A tyrosine on one of the target's helices is the most distinctive residue of this site, offering both an aromatic ring to pack against and a hydroxyl for hydrogen bonding. Around it lie aliphatic side chains and several acidic ones. The target is a type II restriction endonuclease from Helicobacter, possibly a single domain of it, and the binder is a helical miniprotein of 74 residues.

Target sequence: MQGINYMIDSTNKALSDEIISLVEQILDSKAKDPTTDTKELESKIDSLVYKLYHLTDDEIKIIEKNKRNIISN

Starting binder: SPRELIRRLLELPPDEELFLREAAEVAKEFRRRYGDISDVALAGAFFAAFAANAGYEPSKEFFLRVLKEIREAQ

Here is the predicted structure of the unmutated complex.
């Protein structure tokens, strides 16, 4: 029996809304000023995503490896 | 506008395969226009948009598929 009771719906909805809003803020800011530093906010969003979707350490490690390739200092 | 691109995903029917294809297209558009965007952040926003319409909580495996499509679409 796999059902909706597996997750806390109100908490997931709040996290989902927050993630969407933060991404929209980043994109709006960069559209207006491409030099806006959004790295810290992006990292916060990543943490929320890991929490919302219950990713394992192995899954996070894989994601972070590929993220390092994309986010070169 | 970034809101318009997110809105396209929100208007899709709750079809995982269709969503994966559309997410890849929207991600390519975002990168062409705004460039400096974390793939994980986009995947999170796209997955959240799907979950809001789906009427169920999609699996973490589906999230990883969304992320993979976004990364491969570049």
């Amino acid at each position: 029996m796999q059902g909706i009771n597996y997750m806390i719906d109100s908490t997931n909805k709040a996290l989902s809304d927050e993630i969407i809003s933060l991404v929209e803020q980043i994109l709006d800011s960069k559209a207006k000023d491409p030099t806006t530093d959004t790295k810290e906010l992006e990292s916060k969003i990543d943490s929320l995503v890991y929490k919302l979707y219950h990713l394992t350490d192995d899954e996070i490690k894989i994601i972070e490896k590929n993220k390092r390739n994309i986010i070169s200092n | 506008s970034p809101r318009e691109l997110i809105r396209r995903l929100l208007e899709l029917p709750p079809d995982e395969e269709l969503f994966l294809r559309e997410a890849a297209e929207v991600a390519k558009e975002f990168r062409r226009r705004y460039g400096d965007i974390s793939d994980v952040a986009l995947a999170g926003a796209f997955f959240a948009a799907f979950a809001a319409n789906a009427g169920y909580e999609p699996s973490k495996e589906f999230f990883l598929r969304v992320l993979k499509e976004i990364r491969e679409a570049q």

All structures and outcomes here come from a structural model, so treat them as plausible predictions that have not been checked by experiment. Each round is compared with the parent sequence, meaning the best design up to that point.

## Round 1: A49I

A49I, in the binder's third helix, scores about level with the parent sequence and is not kept. Isoleucine adds hydrophobic surface, but neither version docks reliably in the model, so there are no contacts to compare.

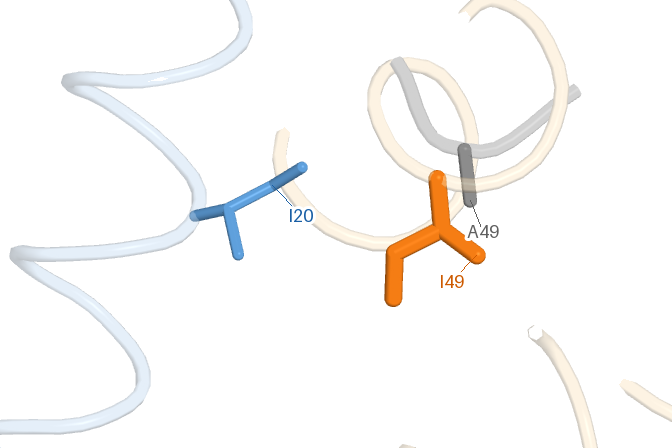
A49I beside target Ile20, with the old side chain in gray, the new one in orange and target residues in blue. Throughout, dashed lines are the polar contacts of just the one model drawn; a bond that most other predictions lack is treated as absent in the text.

## Round 2: K60Y

With K60Y in helix 4, the binder is predicted to bind more weakly, so Lys60 stays. A flexible positive side chain gives way to a neutral ring. The charge may matter, but without a trustworthy pose for either design that is a guess.

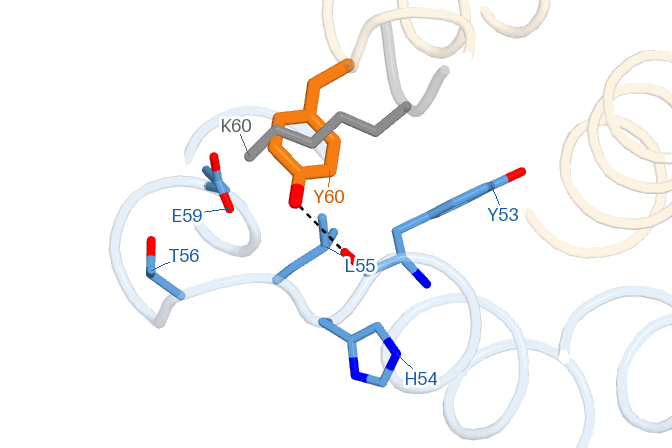
K60Y with target Tyr53, His54, Leu55, Thr56 and Glu59.

## Round 3: R71F

R71F, near the end of helix 4, makes no real difference to the score. The parent sequence has no dependable placement, whereas the new phenylalanine lies against target Asn66, Lys67 and Ile70. These contacts bring no clear advantage, and Arg71 remains.

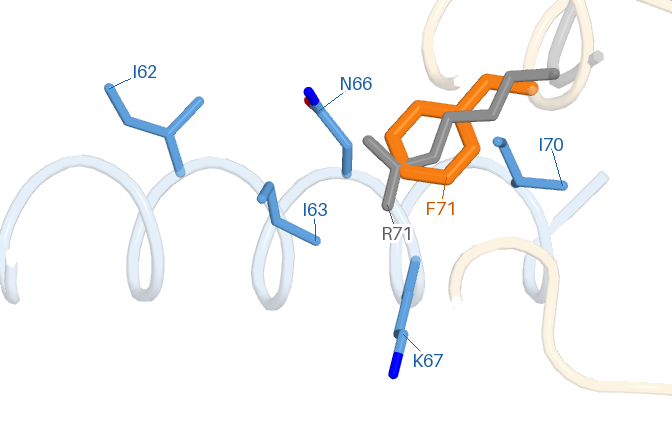
R71F with target Ile62, Ile63, Asn66, Lys67 and Ile70.

## Round 4: V40K

The helix 3 substitution V40K scores below the parent sequence and is dropped. Lysine is longer than valine and costly to bury, which could be the reason, although the binding mode is uncertain both before and after.

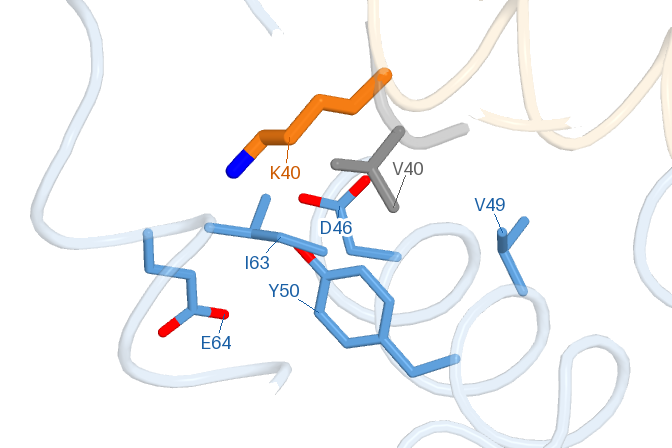
V40K among target Asp46, Val49, Tyr50, Ile63 and Glu64.

## Round 5: I37K

I37K, in the loop between helices 2 and 3, is predicted to destabilize the complex. Again a branched hydrophobic residue becomes a charged one, and again no settled pose shows what is lost. The binder keeps Ile37.

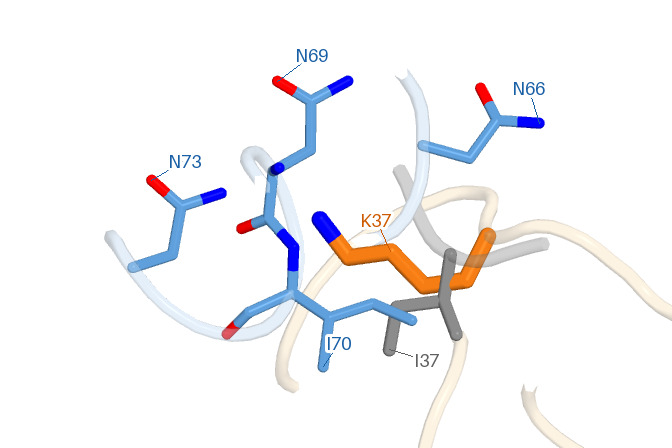
I37K with target Asn66, Asn69, Ile70 and Asn73, the old binder superimposed on the new pose.

## Round 6: F63L

The score hardly moves with F63L in helix 4, and Phe63 is retained. Leucine preserves hydrophobicity while giving up the ring. Since neither design is placed with confidence, this says little about what a well-formed interface would tolerate.

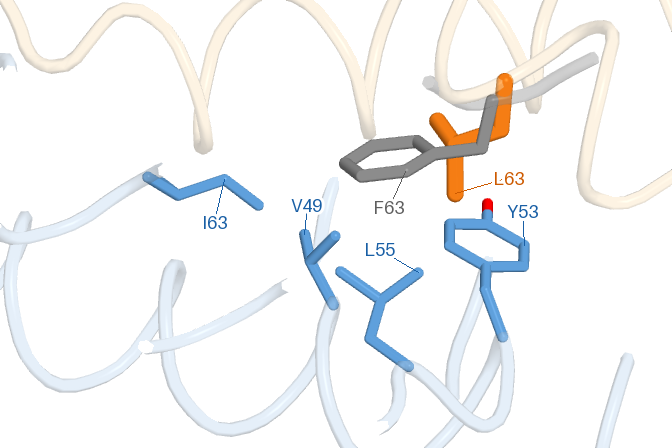
F63L with target Val49, Tyr53, Leu55 and Ile63.

## Round 7: L42F

L42F in helix 3 is neither superior nor inferior by the score. The larger aromatic side chain leaves the docking as unresolved as before, and the parent sequence stands.

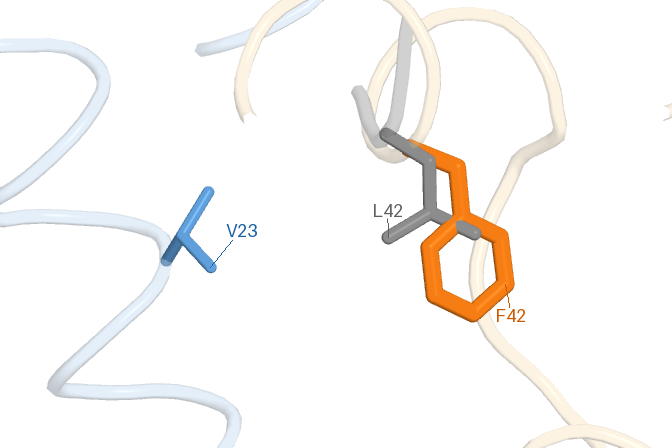
L42F shown with target Val23.

## Round 8: Y34M

The modelled interaction gets weaker with Y34M, at the end of helix 2, so Tyr34 stays. Methionine lacks tyrosine's flat ring and hydroxyl, but there are no reliable contacts to tell us whether either loss is responsible.

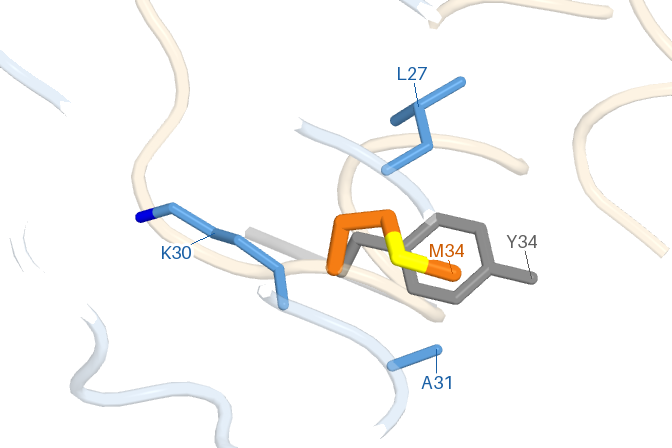
Y34M with target Leu27, Lys30 and Ala31.

## Round 9: Y56E

Y56E, in the loop between helices 3 and 4, scores above the parent sequence and is carried forward. The binder now takes a defined position on the target, in which Glu56 only grazes target Ile4. So faint a contact does not explain the gain. Possibly a well-solvated glutamate suits this loop better than an aromatic ring does.

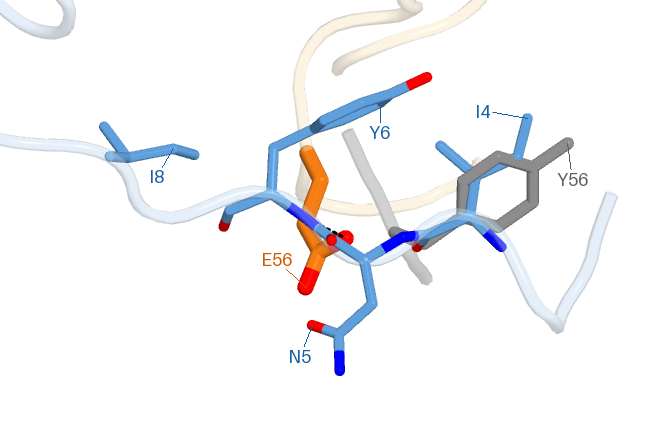
Y56E with target Ile4, Asn5, Tyr6 and Ile8, the old binder superimposed on the new pose.

## Round 10: S59D

S59D, just before helix 4, is inferior by the score and is discarded. Binder Ser59 makes only glancing contact with target Tyr53, yet with aspartate the defined pose is lost. Another negative charge close to the binder's Glu56 and Glu57 may disturb the loop.

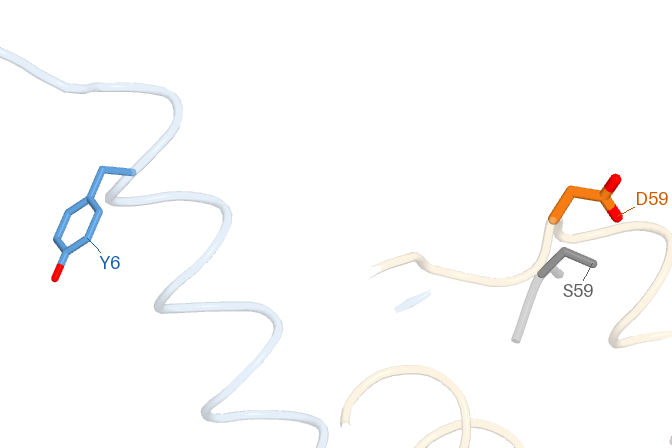
S59D shown with target Tyr6.

## Round 11: F47A

F47A, in the middle of helix 3, is predicted to stabilize the complex greatly and joins the parent sequence. Phe47 rests against target Ser16, Leu52 and Tyr53, while alanine merely brushes Tyr53, so locally there is less contact.

However, the whole binder shifts. The backbone of its Ala41 gains a hydrogen bond to target Asp46, and that of Gly44 gains one to target Tyr53. Binder Tyr34 now meets target Ala31, giving up Pro34 and a backbone hydrogen bond to Lys30, while Ala41 leaves target Glu42. The likely reading is that the bulky ring props helix 3 away from the surface, and removing it lets the main chain come within bonding distance.

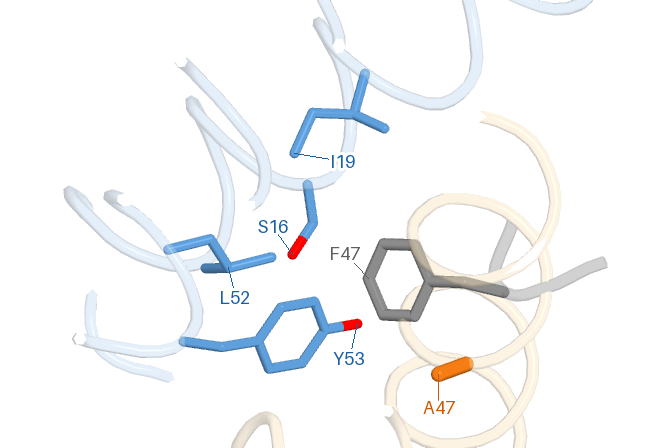
F47A with target Ser16, Ile19, Leu52 and Tyr53.

## Round 12: F63H

F63H in helix 4 scores far below the parent sequence and is rejected. Histidine touches the same target residues as phenylalanine, Val49 and Tyr53, but its polar ring is probably a poor match for that hydrophobic surface. Elsewhere, binder Arg3 loses its salt bridge to target Asp28. New contacts from binder Ile6, Tyr34 and the Asp36 backbone, to target Glu24, Leu27 and Lys30 respectively, do not compensate.

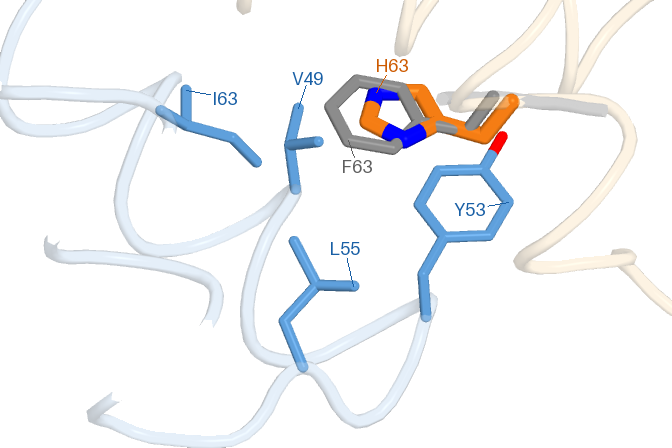
F63H with target Val49, Tyr53, Leu55 and Ile63.

## Round 13: A41Y/A45L

A binder carrying A41Y/A45L, both in helix 3, is predicted to bind much more weakly, and both alanines stay. Tyr41 keeps contact with target Ile45 and reaches Val23, but lacks the backbone hydrogen bond to Asp46. Binder Leu45 still meets target Ile20 but no longer Val23.

The salt bridge from binder Arg3 to target Asp28 also disappears, as does the backbone hydrogen bond from binder Ser38 to target Glu42. Extra bulk plausibly pries up a closely seated helix, though neither substitution can be blamed alone.

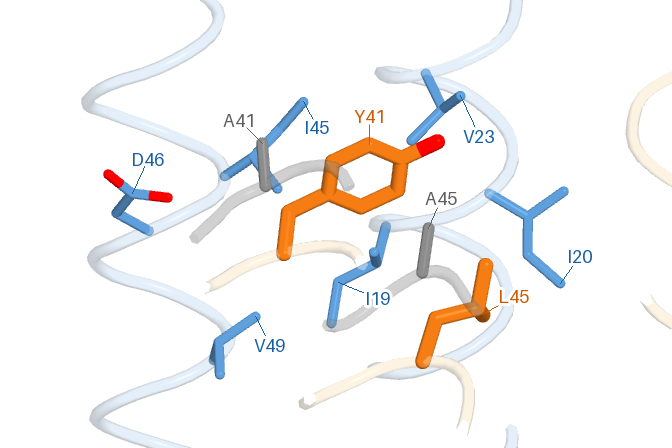
A41Y/A45L with target Ile19, Ile20, Val23, Ile45, Asp46 and Val49.

## Round 14: F30I

With F30I in helix 2, the modelled interaction gets stronger, and the substitution is adopted. Both side chains lean on target Leu27, and the new feature is a hydrogen bond from the backbone of binder Asp36 to target Lys30. The smaller isoleucine may preserve the hydrophobic contact while letting the nearby loop settle closer.

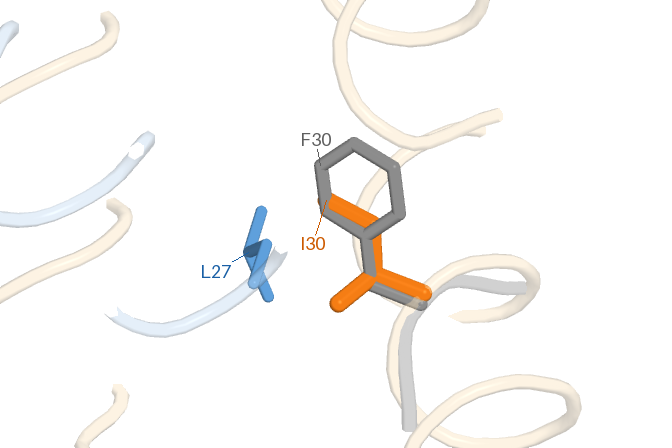
F30I beside target Leu27.

## Round 15: D36R

D36R, in the loop after helix 2, leaves the score essentially unchanged and is not taken up. Either residue bonds to target Lys30 through its backbone, which probably explains why even a charge reversal matters so little.

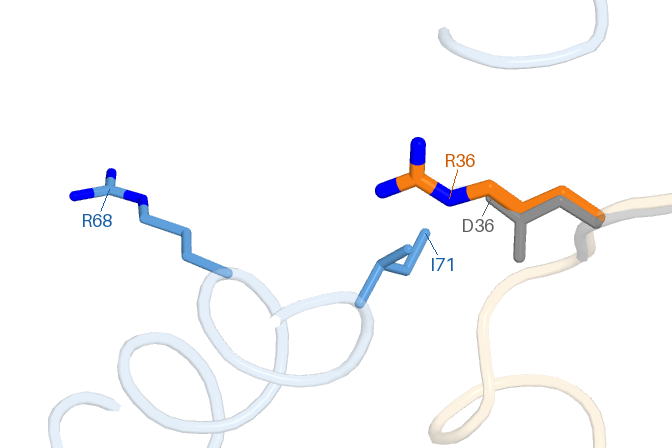
D36R with target Arg68 and Ile71.

## Round 16: L10K/A49I

L10K/A49I, in helices 1 and 3, is superior by the score, and both substitutions enter the parent sequence. Leu10 has no consistent partner, whereas Lys10 forms a salt bridge with target Glu24. Ile49 sits against target Ile20, which alanine scarcely reaches. Binder Ile6, Ala47 and Arg71 also gain packing against target Leu27, Tyr53 and Asn66 respectively, although the Asp36 backbone bond is lost.

Both changes make chemical sense, but the credit cannot be divided. A49I alone is neutral in round 1, and that parent sequence has no defined pose, so the result may not transfer.

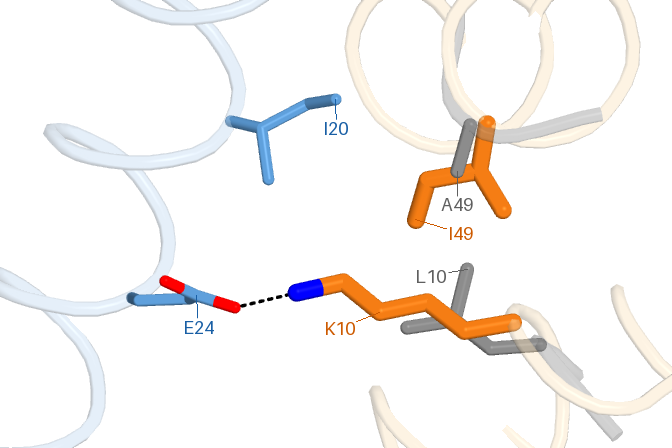
L10K/A49I with target Ile20 and Glu24.

## Round 17: S38Y/E57S

S38Y/E57S alters the loops on either side of helix 3 and is predicted to destabilize the complex, so neither change is kept. Tyr38 still touches target Glu42 and hydrogen bonds to Asp46, but loses serine's backbone bond to Glu42. Nearby, binder Val40 comes away from target Asp46, Val49 and Tyr50.

In the other loop, Glu57 lies along target Ile8 and Asp9 and hydrogen bonds to Asn12 and the Asp9 backbone, while the shorter Ser57 holds no lasting contact. Either set of losses could account for the decline.

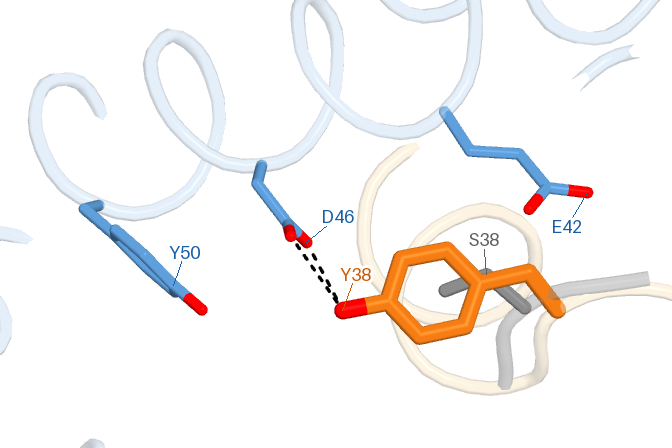
S38Y with target Glu42, Asp46 and Tyr50.

## Round 18: E57D

The loop substitution E57D roughly ties with the parent sequence, which keeps its glutamate. Aspartate retains the contact with target Ile8 and the hydrogen bond to Asn12 but lets go of Asp9, and binder Arg71 slips off target Asn66. This suggests that the Asp9 contacts are dispensable while a carboxylate still reaches Asn12.

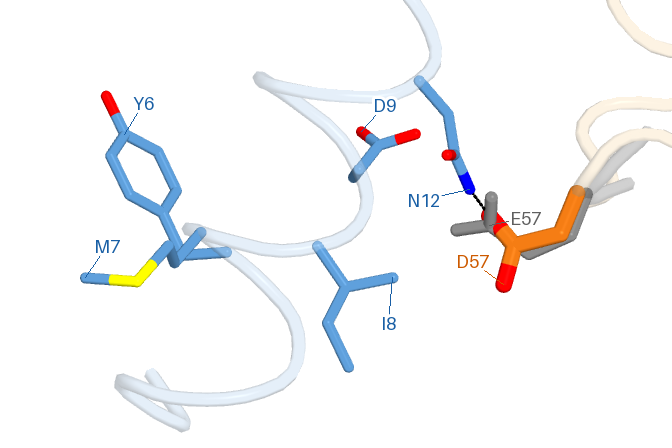
E57D with target Tyr6, Met7, Ile8, Asp9 and Asn12.

## Round 19: F63R

The helix 4 variant F63R is predicted to bind more weakly and is set aside. Phe63 nestles among target Val49, Tyr53 and Leu55. Arginine keeps only Tyr53 of these and adds a hydrogen bond to the backbone of target Leu52, while binder Gly44 and Ala47 lose their hold on Tyr53. As with histidine, a polar group seems a poor exchange for hydrophobic packing here.

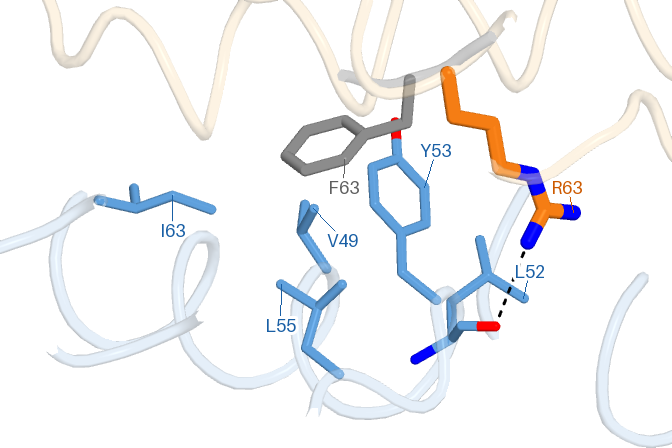
F63R with target Val49, Leu52, Tyr53, Leu55 and Ile63.

## What the predictions favor

The best design overall is the one from round 16. It carries L10K/F30I/F47A/A49I/Y56E, scores far above the start and has a confidently modelled interface.

Final binder: SPRELIRRLKELPPDEELFLREAAEVAKEIRRRYGDISDVALAGAFAAIFAANAGEEPSKEFFLRVLKEIREAQ

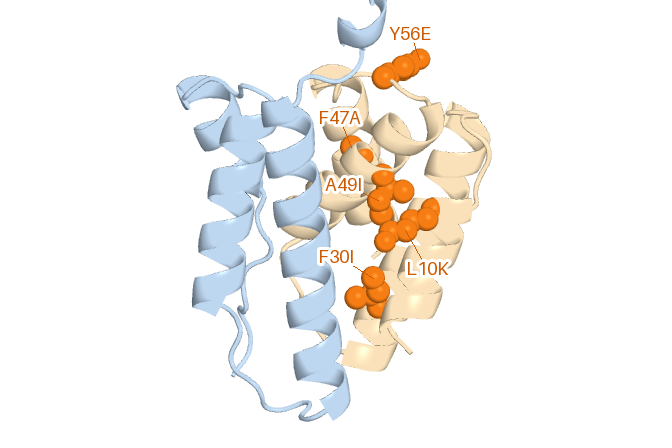
The whole final complex, with the target in pale blue, the binder in pale orange and side chains that differ from the start as orange spheres.

Above all, the predictions favor small residues along the contact face of helix 3. With Ala41, Gly44, Ala45, Ala47 and Ala48 there, the binder's backbone hydrogen bonds to target Asp46 and Tyr53. Larger hydrophobic side chains belong around that face: Val40 against target Val49 and Tyr50, Ile49 against target Ile20, Ile30 and Ile37 against target Leu27, and Phe63 against target Val49, Tyr53 and Leu55. Binder Tyr34 covers target Lys30 and Ala31.

At the rim, the favored design pairs its Arg3, Lys10 and Lys60 with target Asp28, Glu24 and Glu59 respectively. Its loops supply a small hydrogen-bonding residue, Ser38, for target Glu42 and Asp46, and an acidic one at position 57 for target Asn12.

The predictions argue most strongly against a bulky ring at binder position 47, enlarging positions 41 and 45 together, and a polar side chain at 63. Aspartate at 59 and the S38Y/E57S pair are also disfavored, as are lysine at 37 or 40, methionine at 34 and tyrosine at 60, although these last results come from designs without a reliable pose.